# A minibinder for the ascorbate-specific EIIA component of Atopobium minutum

The target is the ascorbate-specific EIIA component of the phosphotransferase system of Atopobium minutum. Its binding site combines helices and loops into a hydrophobic patch with a polar rim.

Target sequence: MFKELVQADGVVVKEEADDWKEAVRHACAPLVAHGSVPCEYSDEVVKSVEELGPYIFLAPHIAMPHVQLDGKTDLDVAVLKLNHPVVYDDNHEAQLFVAFSARDGQSHIEMIQELATFLIKEKNVDALLKAKCESDIYQYIKTNG

Starting minibinder, 91 residues: NKKKKLKKKIDELIEEIEKEIERLGDINPNIDGTPFEDVIEFYKNLAEENEDKLEEIIEWLKDLLESLKDLVKKKEKEAKKEIKEEKKKKQ

Modelled complex:
């Protein structure tokens, strides 16, 4: 699922982001461009994190921007890699932002499961963080995803 | 047996988190607890696939539980404050 869904234009490398909100907006931008989510999708993610706290920061270096918008989203995934970390607080930071959207509850769960399997492997996270450009990240995911 | 014990601890933490999500919804039904359920699903899959990382997953679940308890406490305080303000306006 993850390996097959990621598109070349869904992988973005940036030097940095001003804050975690900007990082979320950059991470979700390809999903908007693909027509998979409405244009306010990143605003909804930011609003959810402001309400509920930093649930998207799941493990060291990793955030998974996402929110369920009933009937308004399709199945998609995008990857933002920052060369410098963004810090939410003392316990939550990330350089790798894997944003996703899902069509329904089943595809939502399946995407989470696939991303967890890929992202828990330190080798995969290290490879993505060491990558210099979007093409290297894309090819790594297509080969190892 | 150490791995079995750690998996049992993970299950217990998840149950505690699920109870806190329920409390959050009881306090304010407009709060969507779905994001916390997604995080639980993420950690469940990690634990099933990575038996050498169970201690780390436990620490991440403890962090989530602590954050969620703080959120519930904050929302309870906000709810009490709103009730007081509504009573004053009716007076």
């Amino acid at each position: 699922m993850f390996k097959e869904l990621v598109q070349a234009d869904g992988v973005v490398v940036k030097e940095e982001a001003d804050d975690w909100k900007e990082a979320v907006r950059h991470a979700c931008a390809p999903l908007v461009a693909h027509g998979s989510v409405p244009c306010e999708y990143s605003d909804e993610v930011v609003k959810s994190v402001e309400e509920l706290g930093p649930y998207i920061f799941l493990a060291p270096h990793i955030a998974m921007p996402h929110v369920q918008l009933d009937g308004k989203t399709d199945l998609d995934v995008a990857v933002l890699k920052l060369n410098h970390p963004v810090v939410y607080d003392d316990n939550h930071e990330a350089q790798l932002f894997v944003a996703f959207s899902a069509r329904d509850g089943q595809s939502h769960i399946e995407m989470i499961q696939e991303l967890a399997t890929f992202l828990i492997k330190e080798k995969n996270v290290d490879a993505l963080l060491k990558a210099k450009c979007e093409s290297d990240i894309y090819q790594y995911i297509k080969t190892n995803g | 047996n150490k791995k079995k014990k750690l998996k049992k601890k993970i299950d217990e933490l998840i149950e505690e988190i699920e109870k806190e999500i329920e409390r959050l919804g009881d306090i304010n039904p407009n709060i969507d607890g779905t994001p916390f359920e997604d995080v639980i699903e993420f950690y469940k899959n990690l634990a099933e696939e990575n038996e050498d990382k169970l201690e780390e997953i436990i620490e991440w679940l403890k962090d989530l539980l602590e954050s969620l308890k703080d959120l519930v406490k904050k929302k309870e305080k906000e709810a009490k404050k709103e009730i007081k303000e509504e009573k004053k306006k009716k007076q």

The binder's second helix lies across target residues Leu52, Tyr55, Leu58, Met64, Ile112, Ala116 and Ile120, and hydrogen-bonds to His66, His108, Gln113 and Thr117. Its third helix adds contacts with the target's Glu51, Ala59, Pro60 and His92.

Every structure and every effect on binding described here comes from computation, not experiment. Each mutant is compared with the incumbent, the best design so far, and a mutation is carried forward only where stated.

## Glu41Asn

By prediction, Glu41Asn appears to be neutral. Glu41, on the second helix, rests against the target's Ile109 and Ile112 and hydrogen-bonds to Gln113. The shorter asparagine only grazes the isoleucines and drops that bond, while binder Asn45 loses its bond to the Gln113 backbone. These interactions seem dispensable.

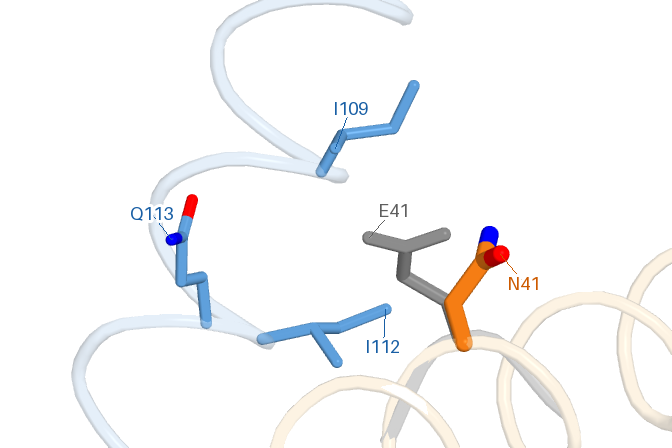
Glu41Asn, with the old side chain in gray, the new one in orange, and target residues Ile109, Ile112 and Gln113 in blue. Only one of the repeated predictions is pictured each time, with dashes for its possible hydrogen bonds; the text follows the consensus of the predictions, so the two can differ.

## Phe42Arg

Swapped into the incumbent, Phe42Arg is predicted to impair binding severely. Phe42 projects from the second helix among the target's Leu58, Met64, Ile112 and Ala116. The mutant cannot be placed reliably on the target, so its contacts are unknown, but burying a charge in this nonpolar pocket is probably costly.

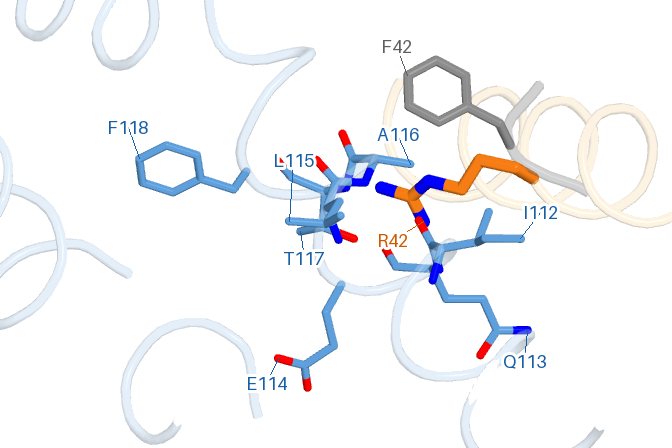
Phe42Arg laid onto the earlier design's pose, near target residues Ile112, Leu115 and Ala116.

## Val39Ile

If Val39Ile is engineered into this binder, the target is expected to find it a looser partner. Both side chains reach from the second helix to the target's Tyr55 and Leu58. The unchanged contacts do not explain the loss, though the space may be too snug for an extra carbon.

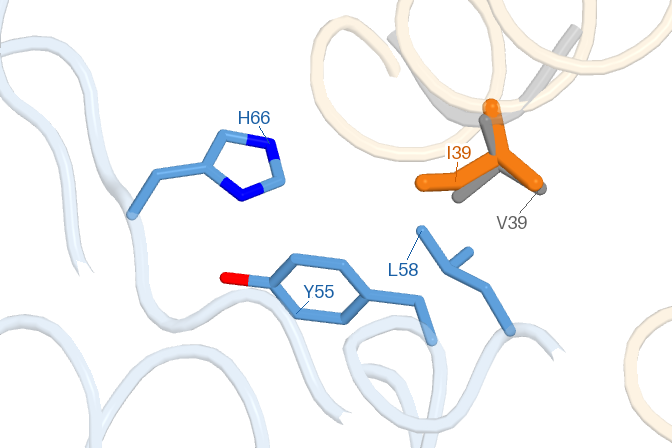
Val39Ile with target residues Tyr55, Leu58 and His66.

## Asn45Gln

In the calculations, Asn45Gln appears to boost binding, and the mutant becomes the incumbent. Like asparagine, glutamine at this second-helix position touches the target's Gln113 and Ala116 and hydrogen-bonds to Thr117, but it gives up the bond to the Gln113 backbone. Binder Glu49 now meets Thr117, while binder Trp60 leaves target Ile120. A larger side chain may let the helix settle more comfortably.

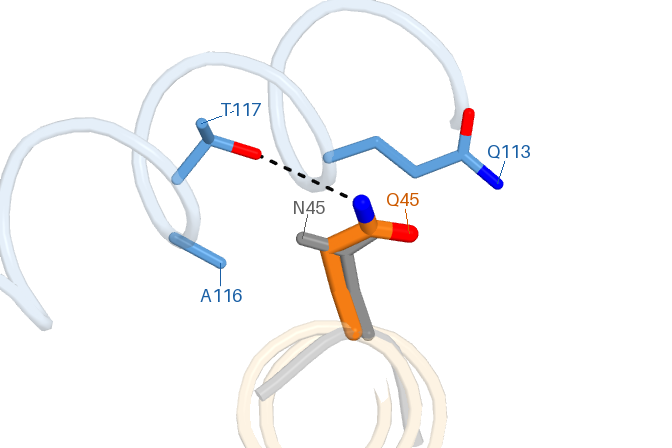
Asn45Gln with target residues Gln113, Ala116 and Thr117.

## Leu46Phe

Introduced into the incumbent, Leu46Phe does not appreciably alter predicted binding. Leu46, late in the second helix, lies against the target's Ala116 and Ile120. Phenylalanine keeps both and also reaches Leu119, yet the wider hydrophobic contact brings no evident benefit.

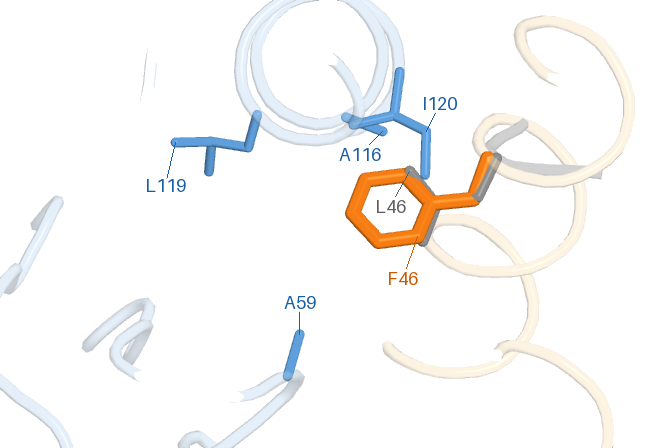
Leu46Phe with target residues Ala59, Ala116, Leu119 and Ile120.

## Pro35Asp

With Pro35Asp built in, the binder is expected to be a far looser partner. Pro35, early in the second helix, nestles against the target's Leu52 and Tyr55. Aspartate keeps Tyr55, which binder Phe36 now also touches, and hydrogen-bonds to target Ser48, but it loses Leu52. The new bond probably cannot repay the cost of replacing a rigid, nonpolar ring with a charge.

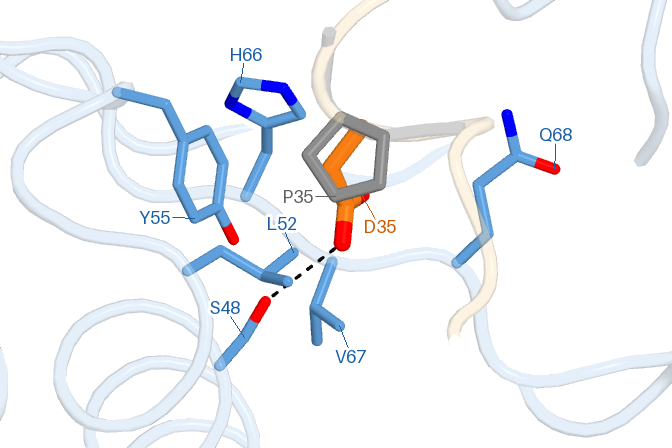
Pro35Asp with target residues Ser48, Leu52 and Tyr55.

## Leu46Arg

As modelled, Leu46Arg appears to be neutral. Arginine preserves leucine's contacts with the target's Ala116 and Ile120, and binder Trp60 gains contact with target Leu58. Plausibly, the aliphatic stem of arginine stands in for leucine while its charged tip stays in water.

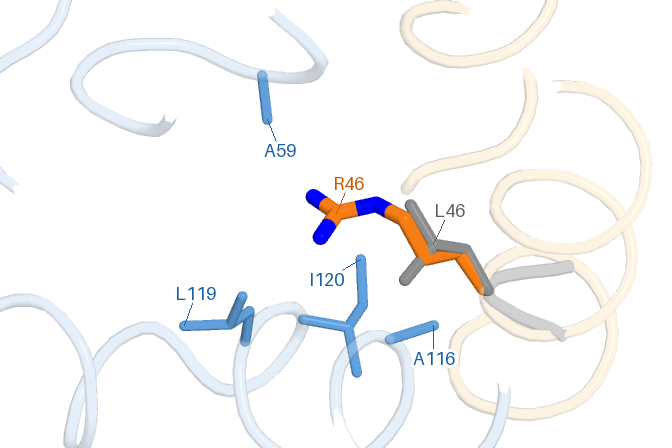
Leu46Arg with target residues Ala59, Ala116, Leu119 and Ile120.

## Glu41Pro

Placed in the incumbent, Glu41Pro greatly impairs computed binding. Glutamate touches the target's Ile109, Ile112 and Gln113, hydrogen-bonding to the last, whereas proline retains only Ile109. Binder Asp38 also loses its bond and packing with target His66, and binder Thr34 leaves target Gln68. Since asparagine is tolerated here, the likely cause lies in the backbone: proline lacks an amide hydrogen and can distort a helix from within.

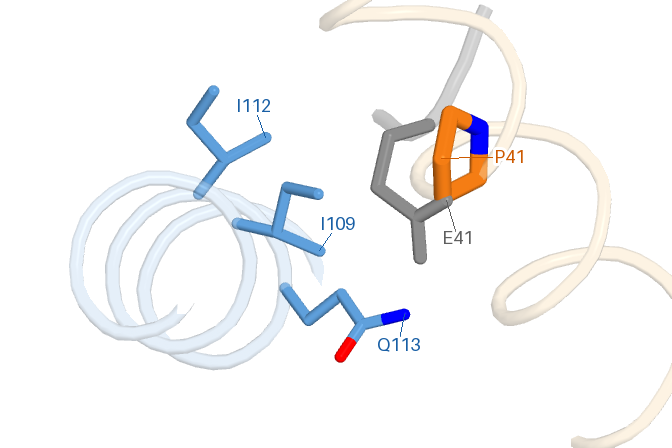
Glu41Pro with target residues Ile109, Ile112 and Gln113.

## Phe42Ile

If the binder carries Phe42Ile, the target is predicted to hold it more loosely. Isoleucine keeps the target's Leu58 and Ile112 but misses Met64 and Ala116. Binder Thr34 and Asp38 also part from target Gln68 and His66, respectively. Hydrophobicity alone seems insufficient, as the shorter, branched side chain covers less of the pocket.

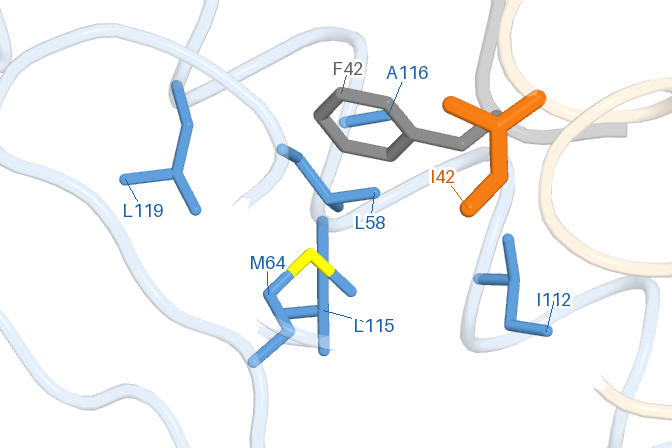
Phe42Ile with target residues Leu58, Met64, Ile112 and Ala116.

## Asp63Gln

By calculation, Asp63Gln appears to make little difference. Asp63, on the third helix, hydrogen-bonds to the target's His92, whereas glutamine merely brushes Asn91. The lost bond may be worth little because water competes for polar groups at the rim.

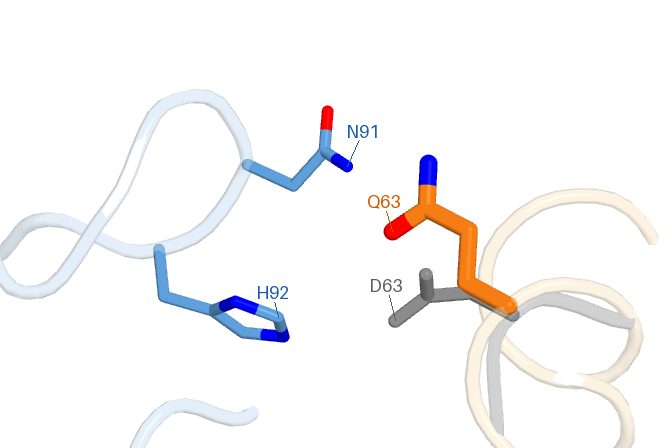
Asp63Gln with target residues Asn91 and His92.

## Gln45Phe

Swapped into the incumbent, Gln45Phe leaves predicted binding about the same. The ring stays against the target's Gln113 but gives up Ala116 and the hydrogen bond to Thr117. Binder Glu41 loses packing against target Ile112 and Gln113, binder Glu49 leaves Thr117, and binder Trp60 regains target Ile120. The contacts do not readily explain this tolerance, which suggests that the Thr117 interactions are not essential.

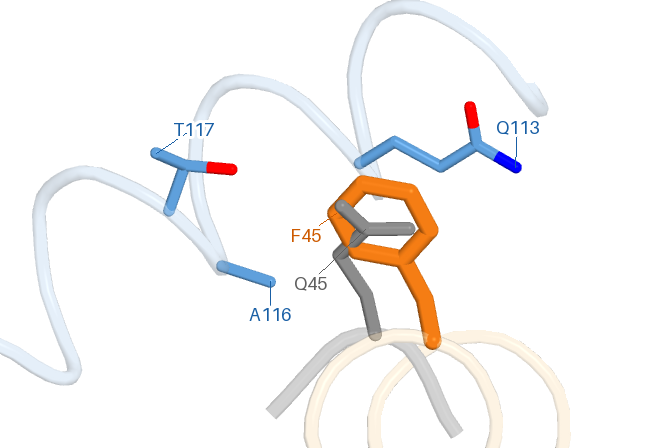
Gln45Phe with target residues Gln113, Ala116 and Thr117.

## Asn50Leu

Engineering in Asn50Leu is expected to make the binder a looser partner. In the loop after the second helix, both asparagine and leucine touch the target's Ile120, so the contacts offer no explanation. Asparagine may better suit the loop, since it readily adopts backbone angles that leucine disfavors.

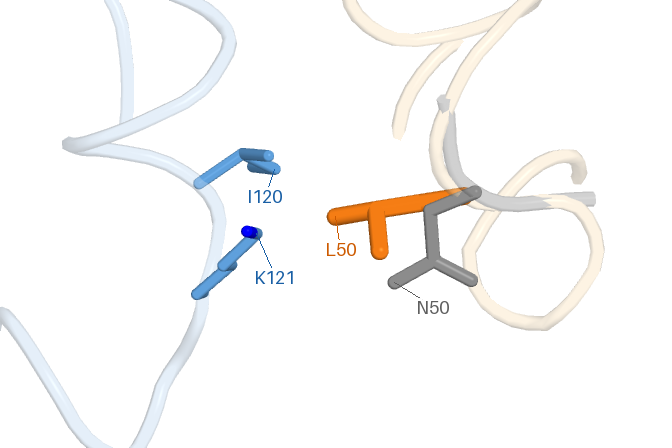
Asn50Leu with target residues Ile120 and Lys121.

## Phe36Tyr

By prediction, Phe36Tyr appears to compromise binding. Phe36, on the second helix, leans on the target's Leu52. Tyrosine keeps that contact and adds a hydrogen bond to the Leu52 backbone. Stripping water from the hydroxyl may cost more than the bond returns.

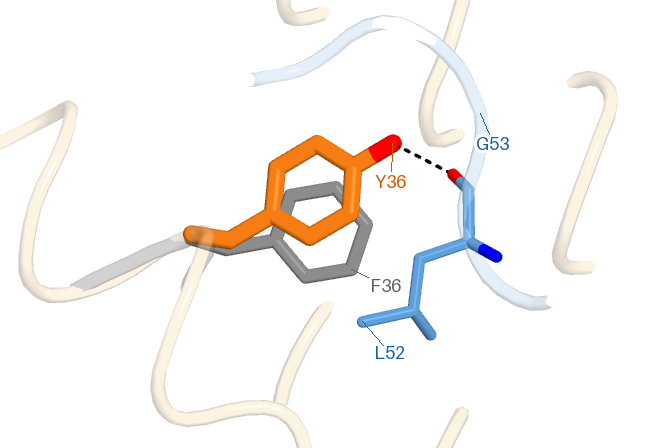
Phe36Tyr with target residues Leu52 and Gly53.

## Asp63Glu

Introduced into the incumbent, Asp63Glu does not noticeably change modelled binding. Glutamate preserves both the charge and the hydrogen bond to the target's His92. Together with the glutamine mutant, this suggests a permissive position.

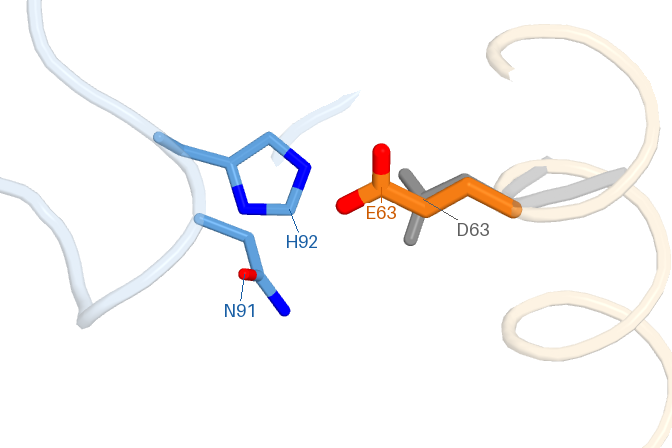
Asp63Glu with target residues Asn91 and His92.

## Phe42Tyr

If Phe42Tyr is built into the binder, the target is predicted to find it a weaker partner. Tyrosine retains the ring's contacts with the target's Leu58, Met64, Ile112 and Ala116, although binder Tyr43 no longer packs against Leu58. The hydroxyl is probably ill suited to these nonpolar surroundings and may shift the neighboring ring.

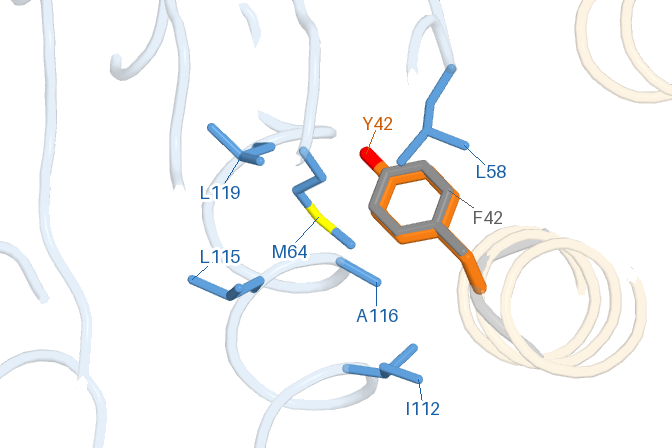
Phe42Tyr with target residues Leu58, Met64, Ile112 and Ala116.

## Phe42Met

In the calculations, Phe42Met appears to weaken binding. Methionine reaches the target's Leu58, Ile112 and Ala116 but not Met64, and binder Thr34 and Asp38 again lose target Gln68 and His66. New packing of binder Ile57 and Trp60 against target Ile120, and of binder Asp63 against target His92, does not compensate. A flexible chain seems to fill this pocket less well than a flat ring.

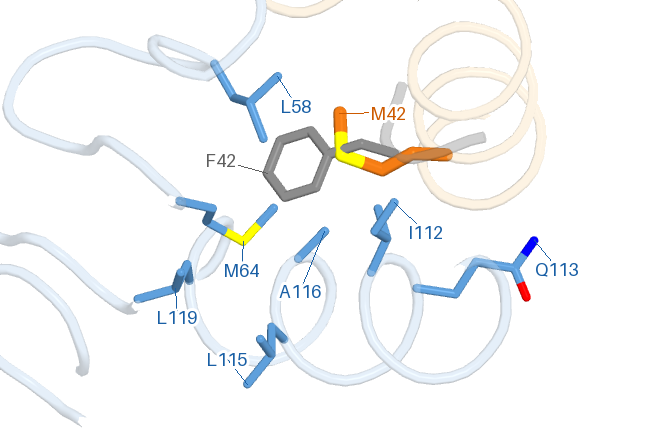
Phe42Met with target residues Leu58, Met64, Ile112 and Ala116.

## Leu46Met

Swapped into the incumbent, Leu46Met boosts predicted binding and is carried forward. Methionine keeps the target's Ala116 and Ile120 and extends to Leu119. Phenylalanine reaches the same residues without benefit, so the added contact alone cannot explain the gain. The slender, flexible thioether may fit this surface with less strain.

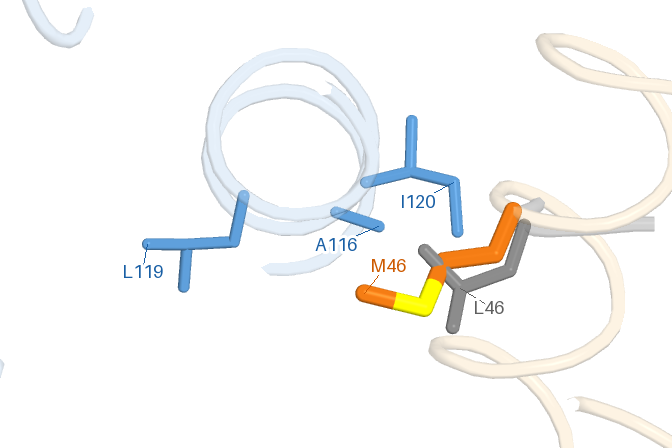
Leu46Met with target residues Ala116, Leu119 and Ile120.

## Asn45Gln/Leu46Met

The best design overall is Asn45Gln/Leu46Met. It is predicted to bind far better than the starting design, and its interface is modelled with confidence.

Final sequence: NKKKKLKKKIDELIEEIEKEIERLGDINPNIDGTPFEDVIEFYKQMAEENEDKLEEIIEWLKDLLESLKDLVKKKEKEAKKEIKEEKKKKQ

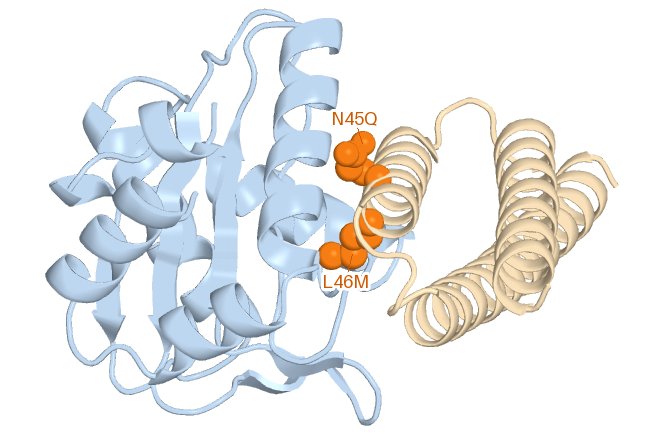
The whole final complex, with the target in pale blue, the binder in pale orange and the Asn45Gln/Leu46Met side chains as orange spheres.

## What this target wants from a binder

The predictions favor an unbroken second helix anchored by Phe42, which in the final design sits among the target's Leu58, Met64, Ile112, Ala116 and Leu119. A plain aromatic ring suits this pocket better than isoleucine, methionine or tyrosine, and far better than arginine. Along the target's Leu52, Tyr55 and Leu58, they favor the binder's nonpolar Pro35, Phe36 and Val39 over the more polar or bulkier replacements tried.

The predicted gains lie near the target's Ala116, with flexible methionine at binder position 46 and glutamine at position 45, where phenylalanine does about as well. Hydrogen bonds from binder positions 41 and 63 appear optional. Binder Asp38 and Tyr43 also form hydrogen bonds, and Lys53 and Lys75 form salt bridges, but no mutant tests their importance directly.

The predictions argue against charge at binder positions 35 and 42, ring hydroxyls at 36 and 42, extra bulk at 39, proline at 41 and leucine at 50. On this surface, they favor a close nonpolar fit over additional hydrogen bonds.